Nanobody mutations against a Rhodobacterales DUF2383 protein

A glutamate on one of the target's helices is the most distinctive residue of this site: the starting nanobody meets it with both a positive charge and an aromatic ring. The target is a DUF2383 domain-containing protein from Rhodobacterales, possibly just one domain of it. All structures and changes in binding described here are predictions, and none has been measured.

Target sequence: MSQRLNNLNTIVAVLKSGAEFYRKASRATGKTELESLFIEHAELREKVAVELSELIDEAGHEPAEASTVEQGRAHLTRIGTIFNDRDDTLVSGLEEHEDRTLAAFREAIQHRDNERDKPMLESYMQMFQHSHDKMRALKQAA

Starting nanobody sequence: QVQLVESGGGLVQAGGSLRLSCAASGSISSILRMGWYRQAPGKQRELVAAIYPFDVINYADSVKGRFTLSRDNAKNTVYLQMNSLKPEDTAVYYCNVFNRQSYWGQGTQVTVSS

Folding the sequences together gives this model.
Amino acid sequence: MSQRLNNLNTIVAVLKSGAEFYRKASRATGKTELESLFIEHAELREKVAVELSELIDEAGHEPAEASTVEQGRAHLTRIGTIFNDRDDTLVSGLEEHEDRTLAAFREAIQHRDNERDKPMLESYMQMFQHSHDKMRALKQAA
Amino acid sequence: QVQLVESGGGLVQAGGSLRLSCAASGSISSILRMGWYRQAPGKQRELVAAIYPFDVINYADSVKGRFTLSRDNAKNTVYLQMNSLKPEDTAVYYCNVFNRQSYWGQGTQVTVSS
Repeated sequence: MSQRLNNLNTIVAVLKSGAEFYRKASRATGKTELESLFIEHAELREKVAVELSELIDEAGHEPAEASTVEQGRAHLTRIGTIFNDRDDTLVSGLEEHEDRTLAAFREAIQHRDNERDKPMLESYMQMFQHSHDKMRALKQAA
Repeated sequence: QVQLVESGGGLVQAGGSLRLSCAASGSISSILRMGWYRQAPGKQRELVAAIYPFDVINYADSVKGRFTLSRDNAKNTVYLQMNSLKPEDTAVYYCNVFNRQSYWGQGTQVTVSS
């Protein structure tokens, strides 16, 4: 599998795990407004992951599954809700995941093998920057 | 699913303008992307302009400043205003909607003569 497709698959893995994290957080929060917000963010990640997975599949390669490292971090965040404010803990963990999501996009955008993907990846990174900024704002308001 | 109705293509002299329109209907409540791609003879289909959530709009470098994408949310319609047209803009233009899969219009020919 080419480095171009490897870089796209890294993004797919982090998006799938992010979507799972947001969906679990939506079921864990006690606030209707956070539930709706987390579902919206999960759906955005799922749709982008579907599109990128189709590009990889059309190129004859296997799209990645959710990142196991990020699944582990999400699990530790949920354990942390036992010991700390539940919603503050969820928002903080989601914001940290979004930092790593943006890092995966930046890595692919900077790579010469992804030059043809750059306009698309930059558009999605702008979308996810909005998501990150919203989580950061919620974290700071706590 | 999603049905697309395109209009607005044609023949125009270099420096002229055209406005393309694409109306989407059906299962459209969660659209990730709407926009326009184009394909010239012997070339791969390429993005021209697309609108994403949070009003993020992406333009191909070759059309920035000349083309403007807009959306009428009430009509689920995107418009591509194409100004200062050049012969290299000659292509079949396809409306694209992505909602878990791609939906494509039939395509409309744009021909720019010198």

Numbering is sequential along each chain, with no antibody scheme. The binder's CDR1 and CDR3 face the target helix carrying that glutamate, Glu51, while CDR2 lies mainly along the target's Pro119 to His130. Each mutant is made from and compared with the reference, the best design so far. All mutations are in the binder.

Introduced into the reference, R33Y produces a large predicted loss in binding. Arg33 in CDR1 forms a salt bridge with the target's Glu51 and a hydrogen bond to its Tyr124. Tyrosine can hydrogen-bond but has no charge, which probably matters here, and the mutant has no reliable pose.

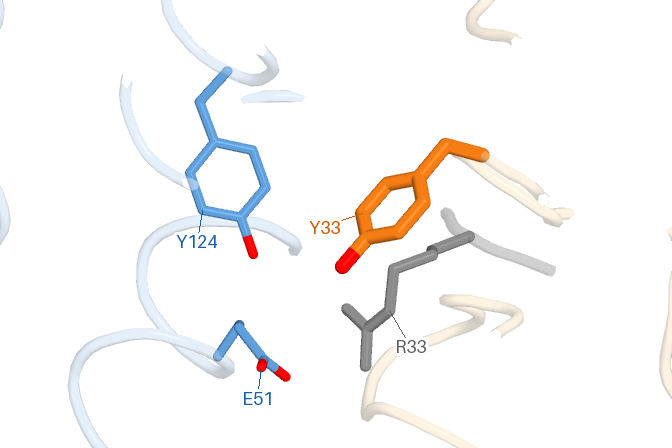
R33Y beside target Glu51 and Tyr124, with the old side chain gray, the new one orange and the target's residues blue. Each close-up shows one of several predicted models, with close polar atoms joined by dashes; a bond that most other predictions lack is treated as absent in the text.

The modelled interface after Y52S is plausibly much less stable. Tyr52 in CDR2 rests against the target's Ser123, Tyr124 and Met127. Serine is likely too small and polar to cover this patch, and the mutant's placement is uncertain.

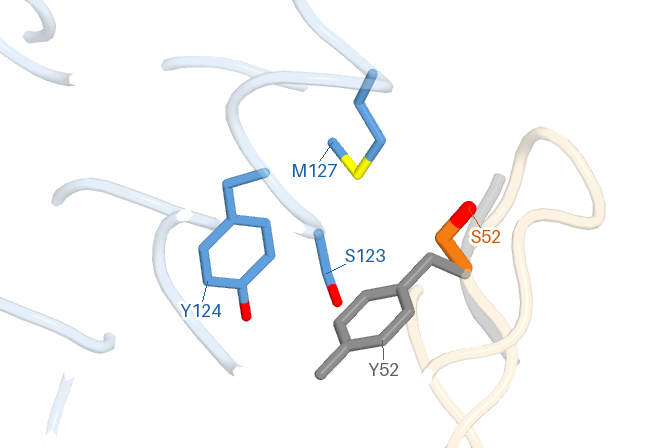
Y52S laid onto the reference pose, with target Ser123, Tyr124 and Met127.

With R33A in place, the binder is predicted to underperform the reference by a wide margin. A methyl group can neither pair with the target's Glu51 nor hydrogen-bond to its Tyr124, and no dependable pose emerges. Since small and bulky neutral residues both fare badly, the missing charge is the likelier cause.

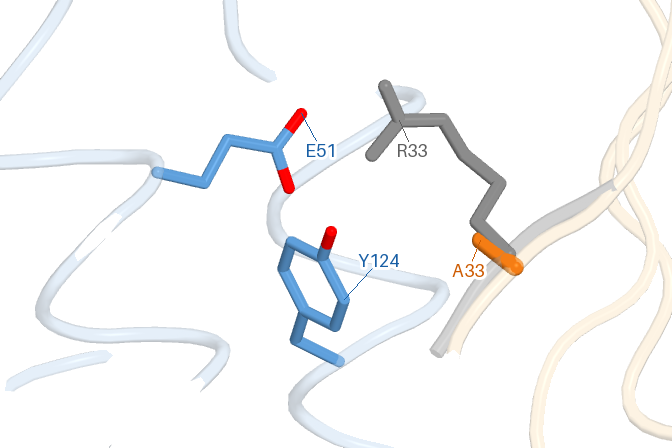
R33A laid onto the reference pose, with target Glu51 and Tyr124.

If Y52L is made, the binder is expected to bind about equally well. Leucine covers the same target residues as tyrosine: Ser123, Tyr124 and Met127. This suggests that nonpolar bulk matters more than the ring or hydroxyl. The reference keeps Tyr52.

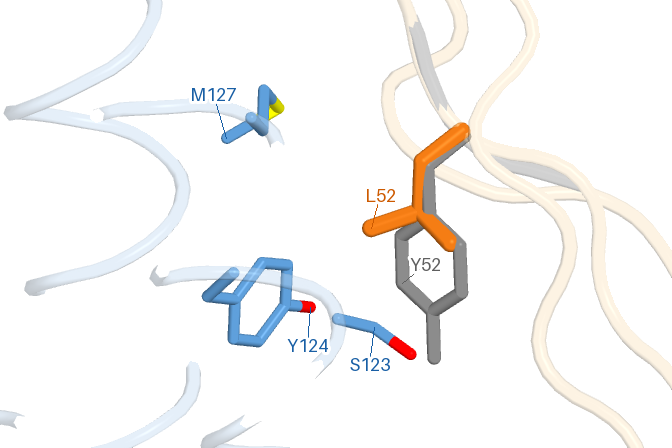
Y52L with target Ser123, Tyr124 and Met127.

In a word, the prediction for F54L is worse. Phe54 in CDR2 lies against the target's His130, whereas the leucine mutant cannot be placed with confidence. A flat aromatic face may suit the histidine ring better than a shorter, branched chain does.

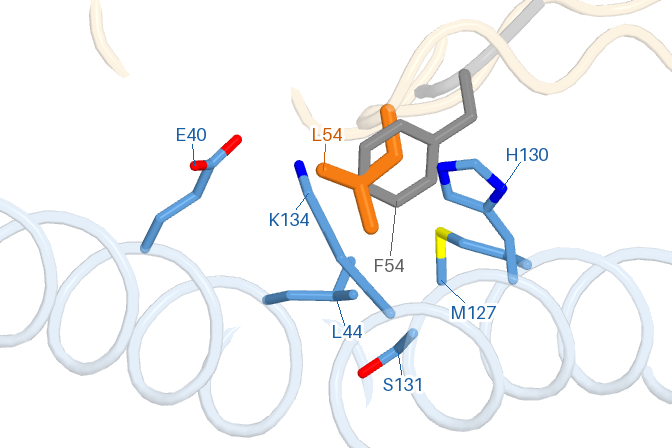
F54L with nearby target residues including Met127, His130 and Lys134.

L32I produces a computed loss in binding. Leu32 in CDR1 nestles among the target's Lys47, Val48, Tyr124 and Met127, bridging the two sides of the site. Isoleucine is the same size but branches nearer the backbone, and it yields no trustworthy pose, so this hollow may be selective about shape.

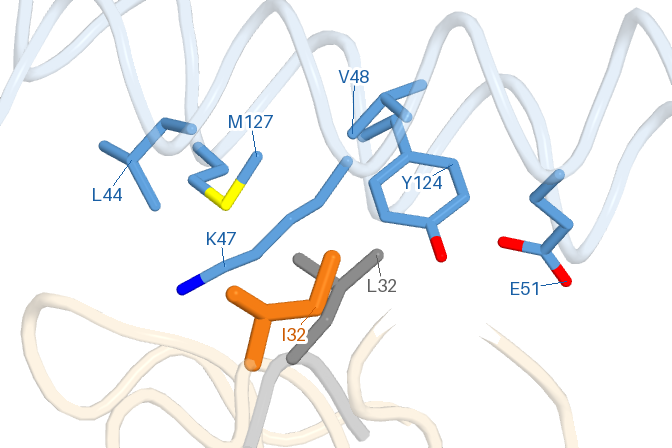
L32I with target residues including Lys47, Val48, Tyr124 and Met127.

After Y52I, the predicted interface is plausibly about as stable as before. Isoleucine also keeps the packing against the target's Ser123, Tyr124 and Met127. Elsewhere, the binder's Ser30 gains a hydrogen bond to target Lys47, while its Asn58 loses one to target Ser123, changes that may offset each other. Tyr52 stays.

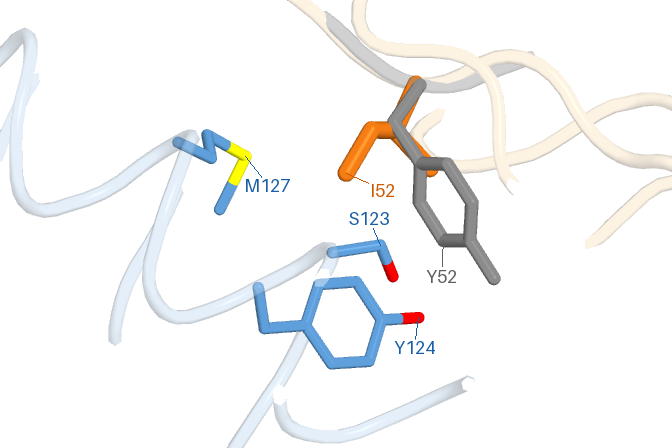
Y52I with target Ser123, Tyr124 and Met127.

With N58H in place, the binder underperforms the reference in the prediction. Asn58 in CDR2 hydrogen-bonds to the backbone of the target's Pro119 and to Ser123, which it also leans on. The bulkier histidine may be unable to reproduce the amide's geometry, though its own pose is too uncertain to tell.

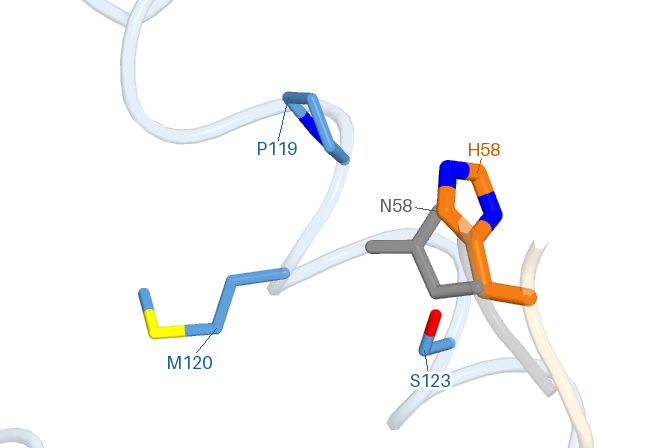
N58H with target Pro119, Met120 and Ser123.

If L32K is made, the binder is expected to bind worse. Lysine would put a charge where leucine meets the target's Val48, Tyr124 and Met127, beside the like-charged Lys47. No convincing pose results. Together with the isoleucine mutant, this suggests that the spot needs both leucine's shape and its nonpolar character.

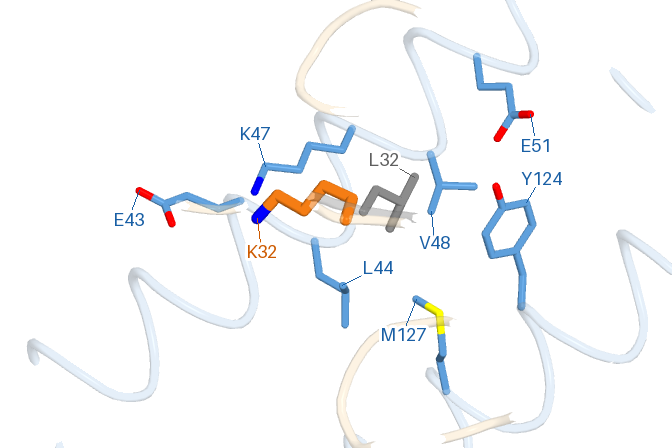
L32K laid onto the reference pose, with target residues including Lys47, Val48, Tyr124 and Met127.

The one-word forecast for F98L is worse. Phe98 in CDR3 lies against the target's Glu51, whose side chain offers a short carbon stretch as well as a charge. Leucine is still hydrophobic but may cover this surface less well, and the mutant's pose is unresolved.

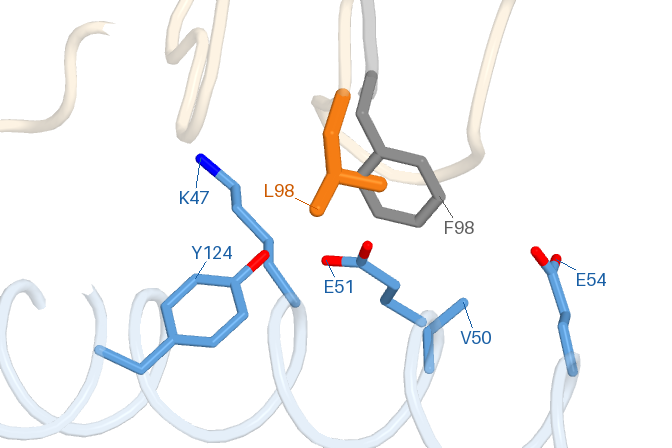
F98L with target Lys47, Val50, Glu51, Glu54 and Tyr124.

Introduced into the reference, F98N produces a predicted loss in binding. Asparagine could in principle hydrogen-bond to the target's Glu51, where phenylalanine packs, but no firm pose appears. Both replacements are smaller and lack a ring, pointing to broad surface coverage as the likely requirement.

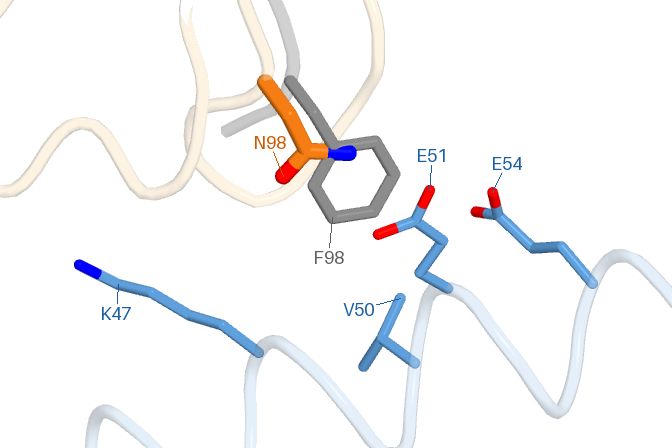
F98N with target Lys47, Val50, Glu51 and Glu54.

The modelled interface after R33K is plausibly much more stable. Lysine retains the salt bridge with the target's Glu51 and also packs against it, giving up arginine's hydrogen bond to Tyr124. The pose shifts, rearranging CDR2. The binder's Tyr52 leaves target Ser123 and picks up Met120, the backbone of its Pro53 hydrogen-bonds to Ser123, and its Phe54 reaches Gln126. Its Asn58 loses the hydrogen bonds to Pro119 and Ser123.

Positive charge thus seems to be the requirement at position 33, and the slimmer lysine may let the binder settle into a closer fit. This mutant becomes the reference.

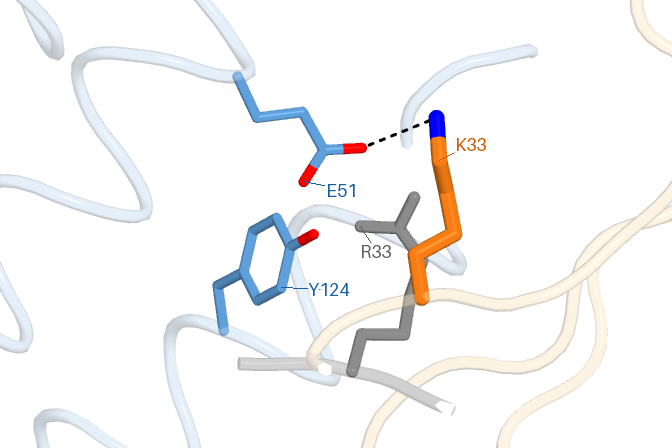
R33K with target Glu51 and Tyr124.

With I57L in place, the binder is predicted to fall far short of the new reference. Ile57 in CDR2 only grazes the target's Pro119, yet the leucine mutant has no reliable pose. So slight a contact does not explain the loss. Isoleucine's branching may help hold the local backbone in shape.

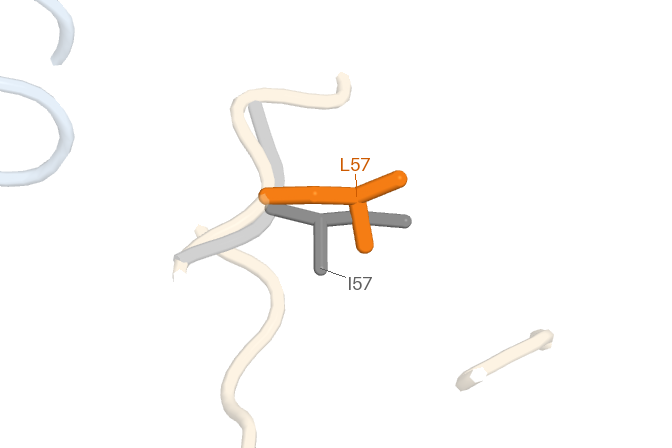
I57L laid onto the reference pose, with no target residue close enough to be drawn.

If N99I is made, the binder is expected to bind better. Asn99 in CDR3 has no lasting contact with the target, and isoleucine merely brushes the target's Lys47. That hardly accounts for the gain, which could come from steadying the loop beside the binder's Phe98. N99I joins R33K in the reference.

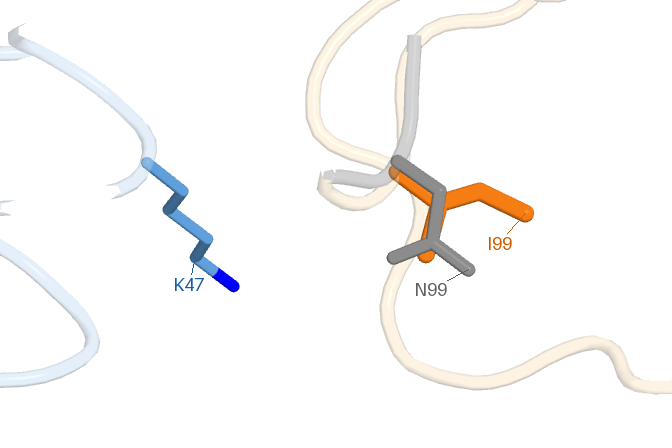
N99I with target Lys47.

Summed up in a word, the prediction for I31F is better. Neither side chain at this CDR1 position touches the target consistently. However, the backbone of the binder's Leu32 gains a hydrogen bond to target Tyr124, and its Phe98 now reaches target Glu54. The ring probably acts indirectly, by adjusting how the loops sit. I31F is carried forward too.

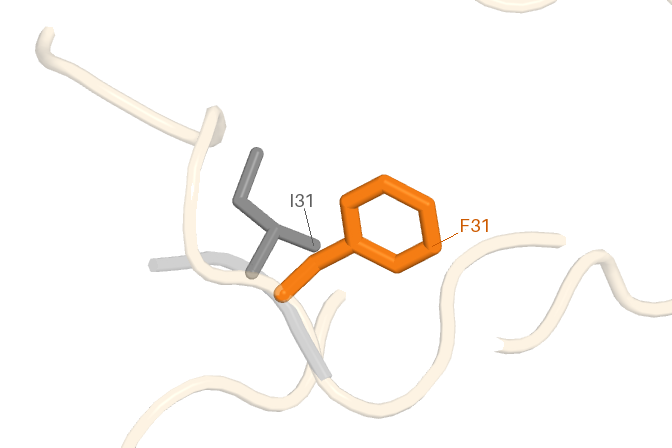
I31F, with no target residue close enough to be drawn.

Introduced into the reference, R100Y produces essentially no net change in predicted binding. Arg100 in CDR3 forms a salt bridge with the target's Glu43, while tyrosine lies against its Lys47 instead. The binder's Phe98 also loses touch with target Glu54. The new packing may roughly compensate for these losses, and the reference keeps Arg100.

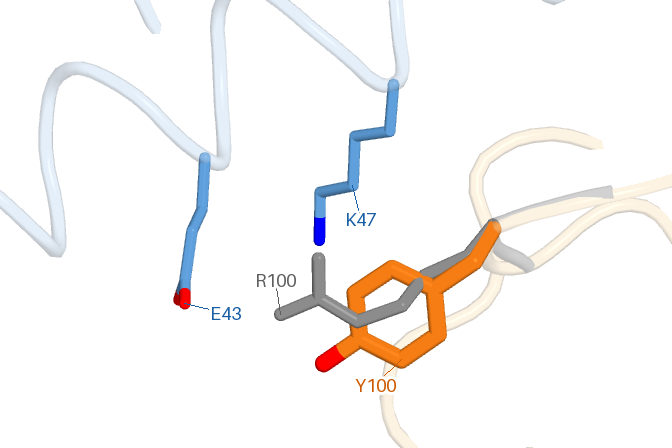
R100Y with target Glu43 and Lys47.

The best design overall is I31F/R33K/N99I, with a confidently modelled interface and much better predicted binding than the starting nanobody.

Final sequence: QVQLVESGGGLVQAGGSLRLSCAASGSISSFLKMGWYRQAPGKQRELVAAIYPFDVINYADSVKGRFTLSRDNAKNTVYLQMNSLKPEDTAVYYCNVFIRQSYWGQGTQVTVSS

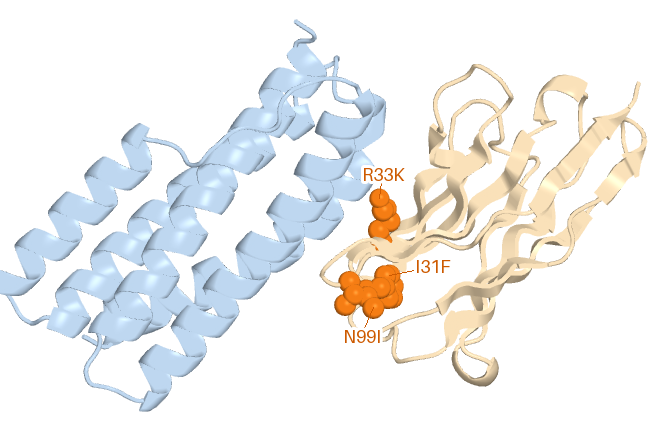
The final complex, with the target pale blue, the binder pale orange and the side chains that differ from the start as orange spheres.

The predictions favor a binder that meets the target's Glu51 with a positive charge at position 33, preferably lysine, and with phenylalanine at 98, which in the final model also spans Lys47, Val50 and Glu54. They favor leucine at 32 for the hollow lined by the target's Lys47, Val48, Tyr124 and Met127. In CDR2, as tested before the pose shift, they favor a sizeable hydrophobic side chain at 52 (tyrosine, leucine or isoleucine), phenylalanine at 54 and asparagine at 58.

Phenylalanine at 31 and isoleucine at 57 and 99 are preferred despite having little or no target contact. Position 100 accepts arginine or tyrosine. The final model also pairs the binder's framework Arg45 with target Glu58 and its Ser102 with target Glu54, though neither position is tested. The changes the predictions most strongly advise against are removing the charge at 33, shrinking 52 to serine and putting leucine at 57. Even conservative swaps at 32, 54 and 98 are expected to weaken binding.